User: The target is a bacterial DinB-like domain-containing protein, and the site is mostly helical, mixing oily and polar side chains. How can an 81-residue minibinder cover the oily ones without leaving the polar ones short of hydrogen bonds?

Target: MSTSAFLKNQLDTVGKQLQSVFNEFPDGKWDEKATPVSFSAAETAEHLAECYQAFLVHAEGNDYEWGTYQIEDKSPENLVKTMFDQRSKAAAVAASSDDPKIHNFATDYILLHDAYHVGQIVTLRLTIGDFDPYSLYR

Starting binder: SSEEIDFELLSKLYIILAQLQGQVEDLIYYSGSGSGEYSKILEEVFKLQKKVIKILRNDDDDDDVEEIEEEVIEIMKRVRF

Co-folded model of the target and the binder:
């Protein structure tokens, strides 16, 4: 199995899980936080969108400056759409590359980082009481 | 029966361990100063992450991926509300 094929399988797995934790997210709860130091679901979507932009900039051989990626329409629908649009671009670059540096960037900025935030949103939705966490592993 | 490492399962377990880390770190904060059980779980998550990395880097490692899977499932049961 090639490294690119392995990475693509991992990115697809986490991508489905990311979609699952945002699916049918309760209206009126987008700004709730599981803890005072945690991101809300809206903040998470915006944060992930910026991480995918950071990956794309690094994949082009450039340095990324945090805070320079701004999403004007902060509606939850637009934040989630923008996040997944950016993720789709980032995953395509990662899966089509044979450069180990790009694979390392994708592991850090997309794969493991997505997984971490999926876990945080699971915790948030368990606090709300509307989510079955075992659905991610079926 | 070959002793081929199931890299697909190993990959899924590594993703789940990252998810558990995010979940448990929030549970530690949510529970406040009385969160000793969740801190223990986080230590177990870190140990399992190290085992997975060791297998990925060392082909002659004897660590059992199915045993790691069983431990991950037990942690998942312990972290539900």
């Amino acid at each position: 199995m090639s490294t690119s094929a392995f990475l693509k399988n991992q990115l697809d797995t986490v991508g489905k899980q990311l979609q699952s934790v945002f699916n049918e997210f309760p209206d009126g709860k987008w700004d709730e936080k599981a803890t005072p130091v945690s991101f809300s679901a809206a903040e998470t979507a915006e944060h992930l969108a910026e991480c995918y932009q950071a990956f794309l900039v690094h994949a082009e051989g450039n340095d990324y400056e945090w805070g320079t990626y701004q999403i004007e329409d902060k509606s939850p629908e637009n934040l989630v759409k923008t996040m997944f649009d950016q993720r789709s671009k980032a995953a395509a670059v990662a899966a089509s590359s044979d450069d180990p540096k790009i694979h390392n960037f994708a592991t850090d900025y997309i794969l493991l980082h997505d997984a971490y935030h999926v876990g945080q949103i699971v915790t948030l939705r368990l606090t709300i009481g509307d989510f079955d966490p075992y659905s991610l592993y079926r | 029966s070959s002793e081929e490492i199931d890299f697909e399962l190993l990959s899924k377990l590594y993703i789940i361990l990252a998810q558990l880390q995010g979940q448990v770190e929030d549970l530690i904060y949510y529970s406040g100063s009385g969160s000793g059980e969740y801190s223990k779980i986080l230590e177990e998550v870190f140990k399992l992450q190290k085992k997975v990395i060791k297998i990925l880097r060392n082909d002659d490692d004897d660590d059992d991926v199915e045993e790691i899977e069983e431990e991950v499932i037990e942690i998942m049961k312990r972290v539900r509300f």

Advisor: It needs matching shape and chemistry, and the starting design has no reliably predicted position on the target. All structures here, and every gain, loss or tie, are computational estimates rather than measurements. Each variant is compared with the baseline, the best design so far.

User: What do Asp26 to Glu and Leu27 to Phe do in the binder's first helix?

Advisor: Computed binding stays about level. Both side chains grow, but the binder's placement remains uncertain, so no contacts can be assigned.

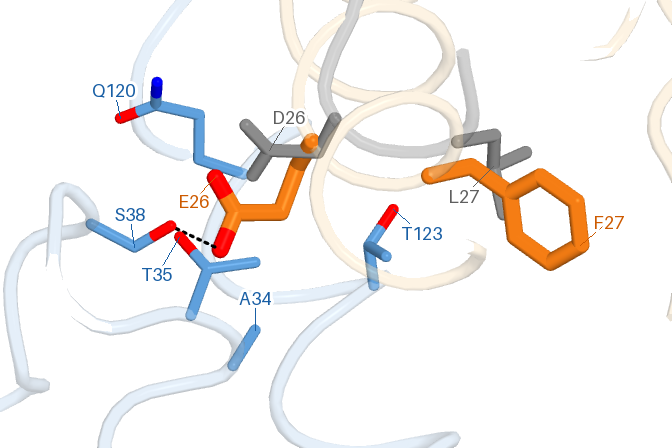
Asp26 to Glu and Leu27 to Phe near target Thr35, Ser38 and Gln120, with old side chains gray, new ones orange and target residues blue. Throughout, dashed lines are the polar contacts of just the one model drawn; a bond that most other predictions lack is treated as absent in the text.

User: And Ser11 to Leu in that helix, with Phe81 to Tyr at the tail?

Advisor: Again, computed binding hardly moves. An oilier side chain and an added ring hydroxyl leave the binder without a defined position.

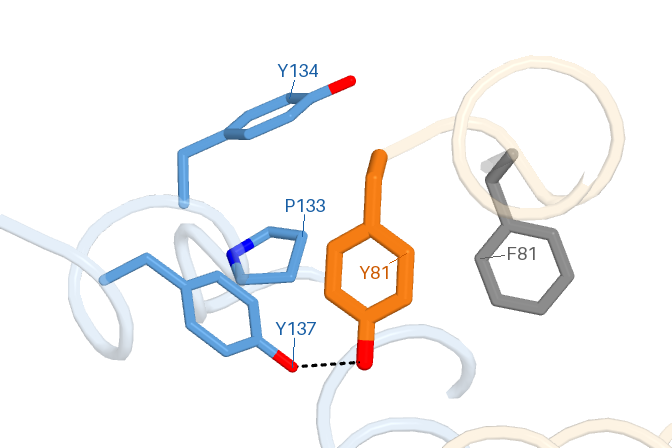
Phe81 to Tyr near target Pro133, Tyr134 and Tyr137, with the old binder overlaid on the new pose.

User: What about Tyr14 to Glu and Ala18 to Pro, plus Met76 to Gln in the third helix?

Advisor: This is a poorer predicted binder. Proline may disturb the first helix, but there are no dependable contacts to explain the loss.

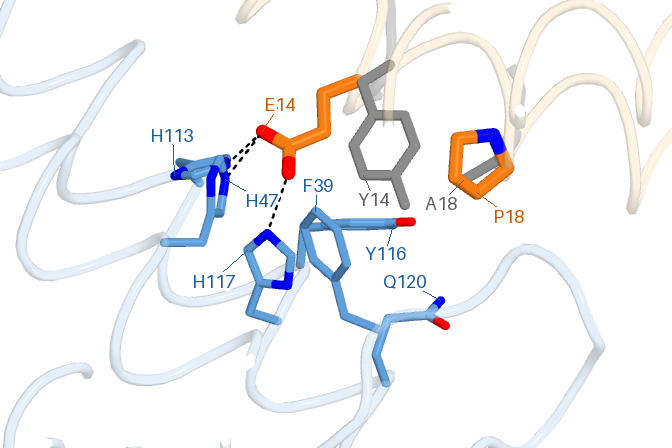
Tyr14 to Glu and Ala18 to Pro near target His113, Tyr116 and His117, with the old binder overlaid on the new pose.

User: Phe7 to Glu, Tyr30 to Phe and Phe81 to Tyr?

Advisor: Computed binding goes down. The first helix loses a ring and a hydroxyl while the tail gains a hydroxyl, but with placement still unresolved, the cause is unclear.

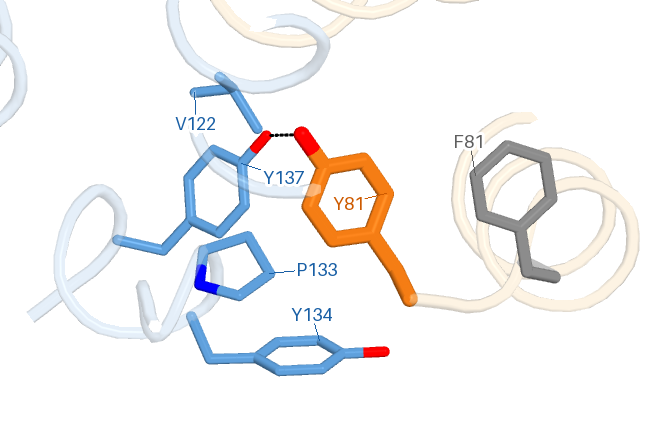
Phe81 to Tyr near target Val122, Pro133 and Tyr137, with the old binder overlaid on the new pose.

User: How do Gln19 to Asn, Gln21 to Glu and Gln23 to His fare, midway along the first helix?

Advisor: Computed binding goes up sharply, and the binder takes a defined position. Asn19 hydrogen-bonds to target Gln17 and the backbone of target Ala115. Glu21 rests against target Tyr116. His23 lies over target Gly119 and Thr123, hydrogen-bonding to the threonine through both side chain and backbone.

A short amide and a flat polar ring plausibly suit helices that approach closely, though no single mutation can take the credit. All three carry forward into the new baseline.

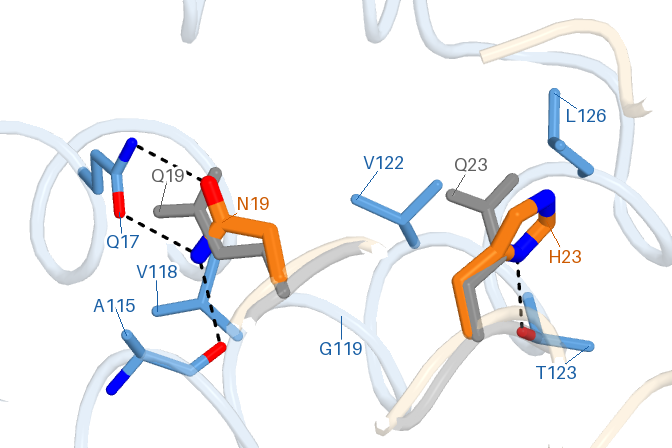
Gln19 to Asn and Gln23 to His beside target Gln17, Ala115, Gly119 and Thr123.

User: From there, Leu13 to Gln, Ile16 to Leu and Glu21 to Arg?

Advisor: The variant is a much poorer predicted binder. Leu16 still meets target Tyr137 and Arg21 still meets target Tyr116. However, Gln13 gives up leucine's contact with target Tyr137, and binder Lys12 and Glu69 lose that ring too. Uncovering it may be costly, as may reversing the charge at position 21.

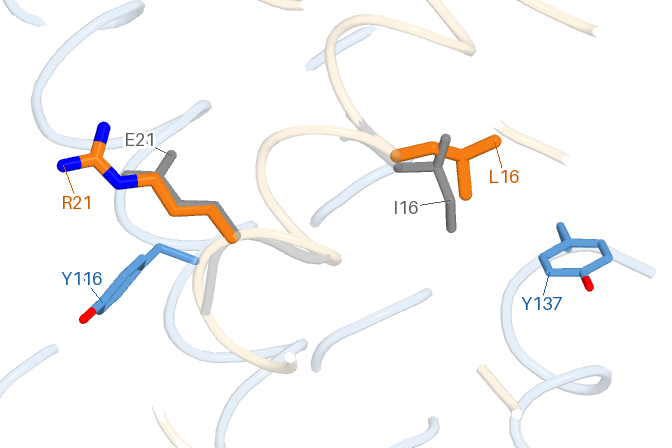
Glu21 to Arg and Ile16 to Leu with target Tyr116 and Tyr137.

User: Ile15 to Val, Gly22 to Pro and Tyr29 to Trp?

Advisor: Computed binding goes down steeply. Ile15 nestles among target Gln10, Thr13, Val14 and Leu111, whereas the smaller valine reaches only Val14. Trp29 keeps target Thr35 but trades Val37 for Pro36. Pro22 presses on target Tyr116, Gly119 and Gln120, which glycine only skims, and binder His23 loses target Gly119, suggesting crowding.

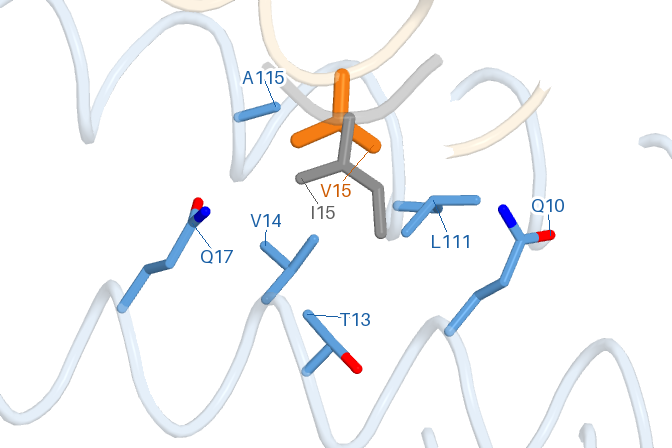
Ile15 to Val among target Gln10, Thr13, Val14 and Leu111.

User: What follows from Asp26 to Pro, Met76 to Asn and, in the tail, Arg80 to Trp?

Advisor: A far poorer predicted binder. Proline cannot make Asp26's hydrogen bonds to target Ser38 and Gln120. Asn76 only grazes target Tyr137, where methionine covers both it and Tyr134. Trp80 sits more firmly on target Val122, Leu126 and Pro133 than arginine, apparently without compensating.

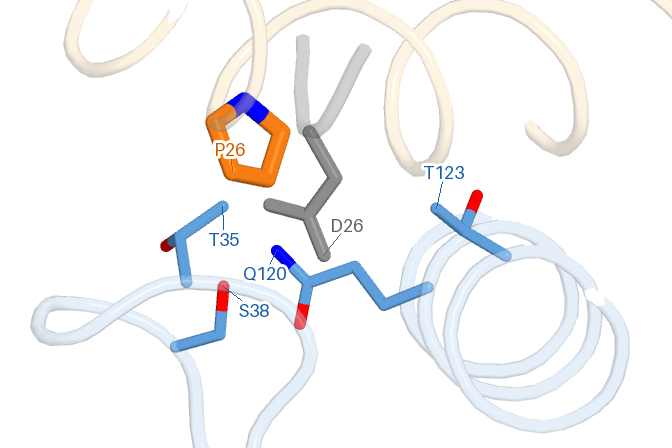
Asp26 to Pro near target Thr35, Ser38, Gln120 and Thr123.

User: Leu13 to Glu, Gly22 to Ser and Tyr29 to Trp?

Advisor: Computed binding goes down heavily, and the binder's position becomes uncertain. A charge replaces the leucine against target Tyr137, and bulk is added where the baseline faces target Gly119 and Thr35. Any of these could be responsible.

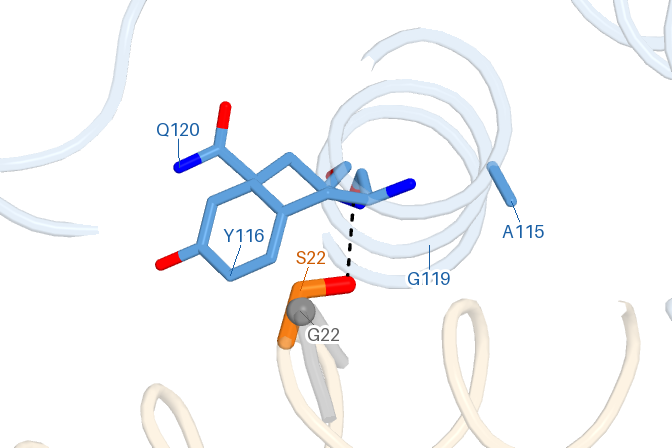
Gly22 to Ser near target Tyr116, Gly119 and Gln120.

User: Early in the first helix, Phe7 to Ile and Ser11 to Asn?

Advisor: These give a much poorer predicted binder. Like serine, Asn11 touches target Phe6 and hydrogen-bonds to target Gln10. Ile7 loses phenylalanine's contact with target Phe6, so pairing those aromatic rings may matter.

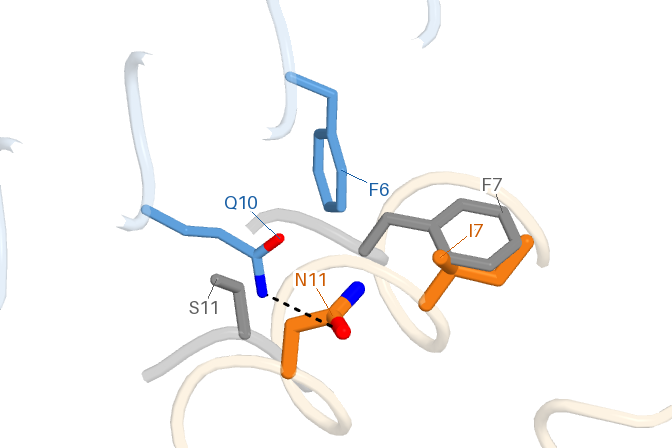
Ser11 to Asn and Phe7 to Ile beside target Phe6 and Gln10.

User: Lys12 to Glu with Glu21 to Asp?

Advisor: Computed binding goes down a long way. Asp21 stays against target Tyr116, but Glu12 loses lysine's contact with target Tyr137, and binder Glu69 no longer lies against that ring. Lysine's long chain and positive charge may suit this spot better than an acid.

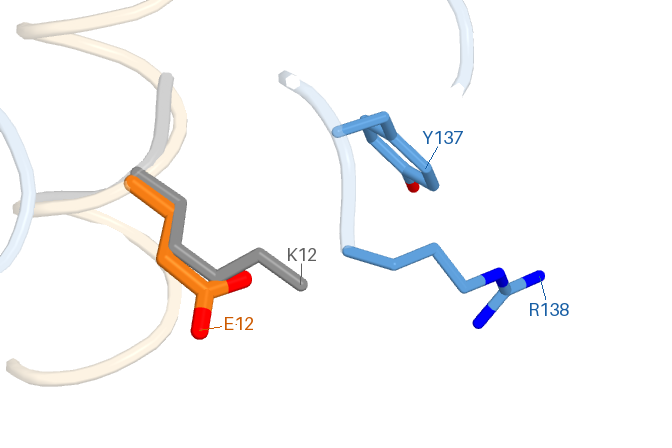
Lys12 to Glu near target Tyr137 and Arg138.

User: Tyr14 to Ile and Phe81 to His?

Advisor: The result is a far poorer predicted binder. Ile14 retains tyrosine's contact with target Leu112. Phe81 covers target Val122, Pro133 and Leu136, an oily patch that the more polar histidine leaves. That may explain the drop, although binder Lys12 and Leu13 also slip from target Tyr137.

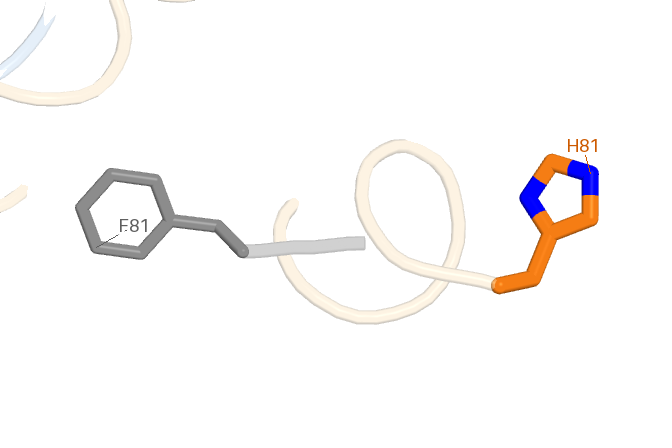
Phe81 to His, with the old binder overlaid on the new pose and no target residue near enough to draw.

User: Glu25 to Val and Tyr29 to Asn?

Advisor: Computed binding is essentially unchanged. Valine loses Glu25's hydrogen bond to target Tyr116 and only brushes it, while Asn29 meets target Thr35 and Val37 as tyrosine does. Neither that bond nor the large ring appears essential. The baseline stays.

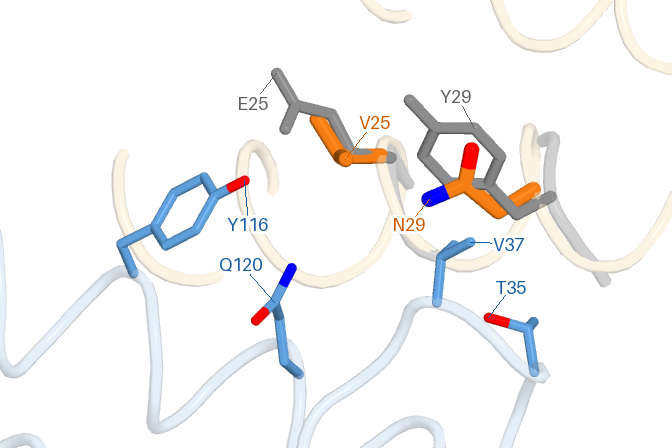
Tyr29 to Asn and Glu25 to Val with target Thr35, Val37 and Tyr116.

User: Asn19 to Pro and Glu25 to Asp?

Advisor: Computed binding goes down drastically, and no clear placement survives. Asp25 shortens the acid facing target Tyr116. Proline is the likelier cause, since it strains helices and lacks the amide that links Asn19 to target Gln17 and Ala115.

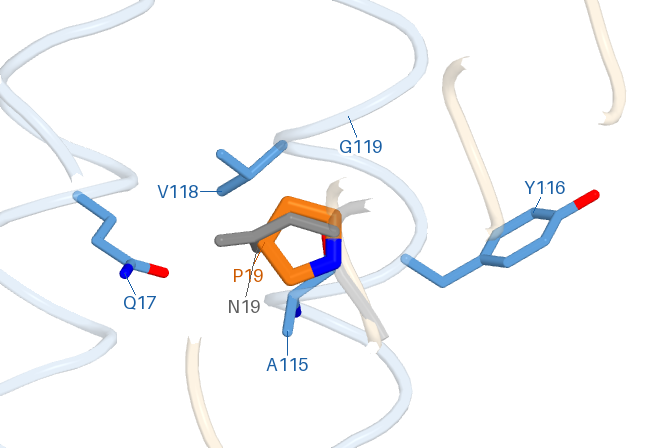
Asn19 to Pro near target Gln17, Ala115 and Val118.

User: Lys12 to Met, Gly22 to Glu and Tyr30 to Arg?

Advisor: This is a much poorer predicted binder, with no dependable position. The mutations remove the charge beside target Tyr137, put a large acid opposite target Gly119, and replace the ring against target Thr35 and Thr127. Their effects cannot be separated.

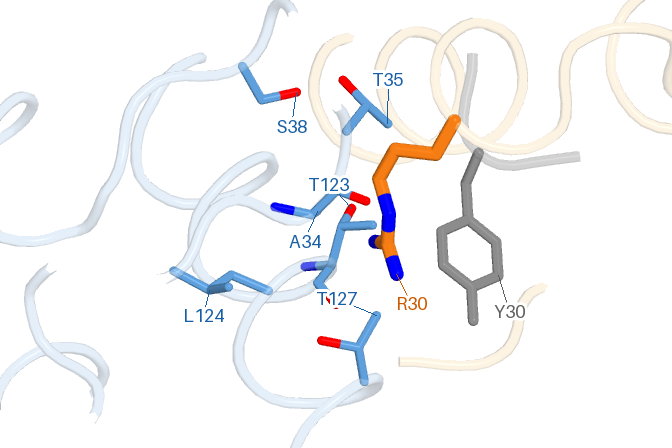
Tyr30 to Arg near target Thr35 and Thr127, with the variant overlaid on the earlier design's pose.

User: Ala18 to Leu, Gly22 to Ala and Glu25 to Lys?

Advisor: Computed binding goes down greatly. Leu18 adds target Leu112 to alanine's contact with target Ala115, and Ala22 leans on target Tyr116 and Gly119. Lys25 loses the hydrogen bond to target Tyr116. Binder His23 also loses target Gly119, and binder Asp26 its bond to target Gln120, so the extra bulk may wedge the helices apart.

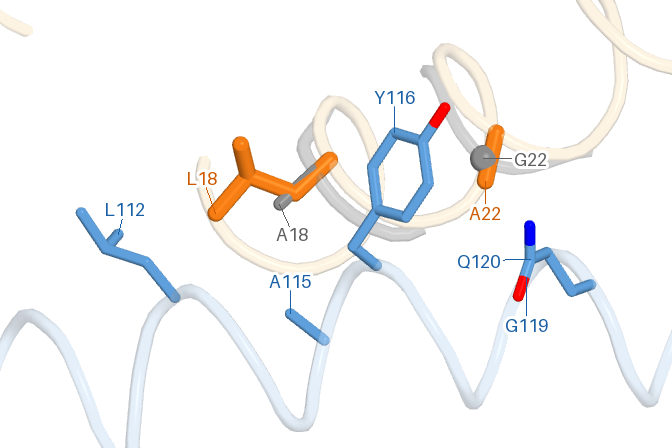
Ala18 to Leu and Gly22 to Ala facing target Leu112, Ala115, Tyr116 and Gly119.

User: Ser11 to Gly and Tyr30 to Lys?

Advisor: Together they make a better predicted binder. Gly11 gives up serine's contact with target Phe6 but hydrogen-bonds to target Gln10 through its backbone. Lys30 keeps tyrosine's contacts with target Thr35 and Thr127 and adds a hydrogen bond to Thr127. Its flexible, amine-tipped chain may suit those hydroxyls, though glycine could contribute too. Both mutations join the baseline.

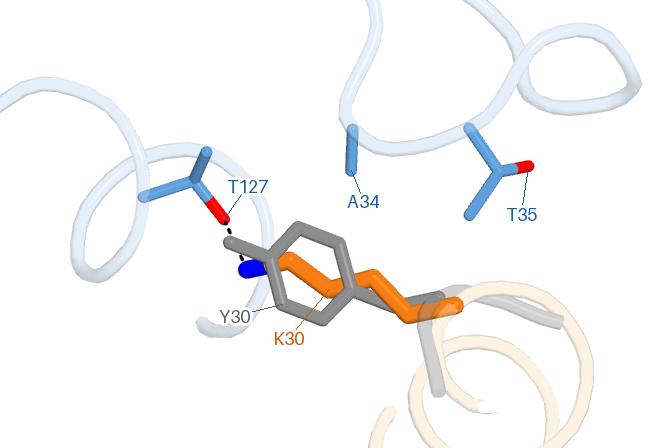
Tyr30 to Lys beside target Ala34, Thr35 and Thr127.

User: Glu21 to Gln, Glu25 to Asp and Arg80 to Phe?

Advisor: Computed binding holds roughly steady, so the baseline stands. Gln21 and Asp25 preserve the contacts with target Tyr116, including the hydrogen bond. Phe80 settles against target Pro133, Tyr134 and Tyr137, where arginine only skims Leu126 and Pro133. Binder Lys12 and Leu13 lose target Tyr137, so one covering of that ring may substitute for another.

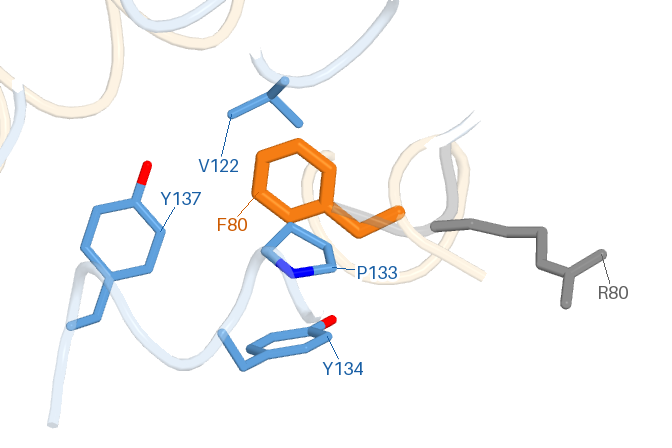
Arg80 to Phe near target Pro133, Tyr134 and Tyr137.

User: Phe7 to Asn and Lys12 to Asn?

Advisor: Computed binding goes down severely, and the placement becomes unreliable. Short amides replace a ring that now only brushes target Phe6 and a long chain lying against target Tyr137. The contacts do not show which matters more.

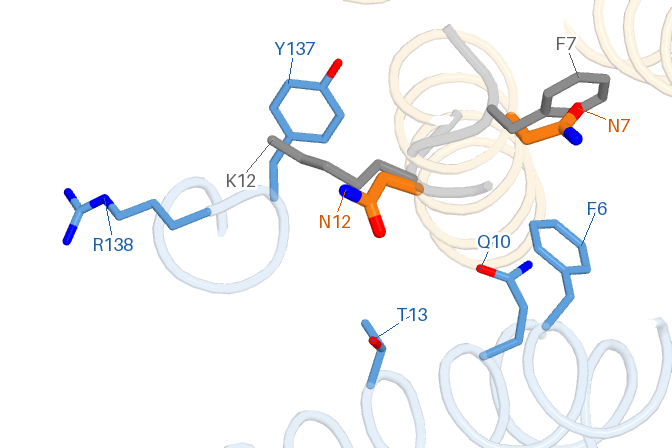
Lys12 to Asn and Phe7 to Asn near target Phe6 and Tyr137, with the variant overlaid on the earlier design's pose.

User: Which design comes out best?

Advisor: The one combining Ser11 to Gly, Gln19 to Asn, Gln21 to Glu, Gln23 to His and Tyr30 to Lys. It is a far better predicted binder than the start, with a confidently modelled interface.

Its sequence: SSEEIDFELLGKLYIILANLEGHVEDLIYKSGSGSGEYSKILEEVFKLQKKVIKILRNDDDDDDVEEIEEEVIEIMKRVRF

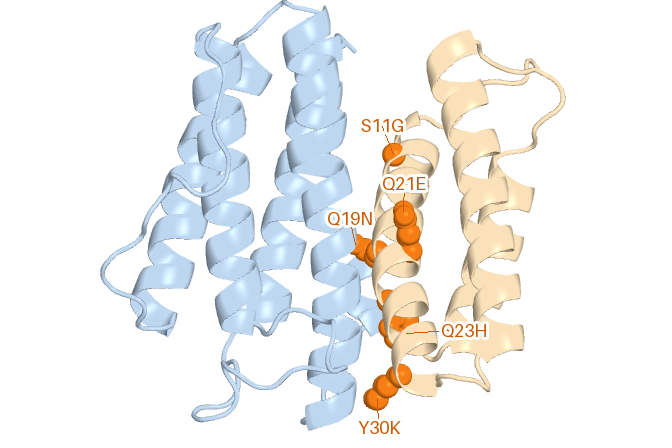
The final complex, with the target pale blue, the binder pale orange and side chains that differ from the start as orange spheres.

User: So what does this target want from a binder?

Advisor: The predictions favor a closely fitting first helix with polar anchors: Asn19 for target Gln17 and Ala115, His23 for target Thr123, Asp26 for target Ser38 and Gln120, and Lys30 for target Thr127. They favor small residues at binder positions 11, 18 and 22.

Hydrophobic cover comes from binder Ile15 at target Val14 and Leu111, Tyr14 at target Leu112, and Phe81 at target Val122, Pro133 and Leu136. Binder Lys12, Leu13, Ile16, Glu69 and Met76 surround target Tyr137. Binder positions 21, 25, 29 and 80 accept some alternatives.

Since the mutations come in groups, each preference is an inference. The predictions argue against proline in the first helix, replacing binder Gly22, Phe7 or Lys12, and putting polar residues in place of binder Leu13, Met76 or Phe81.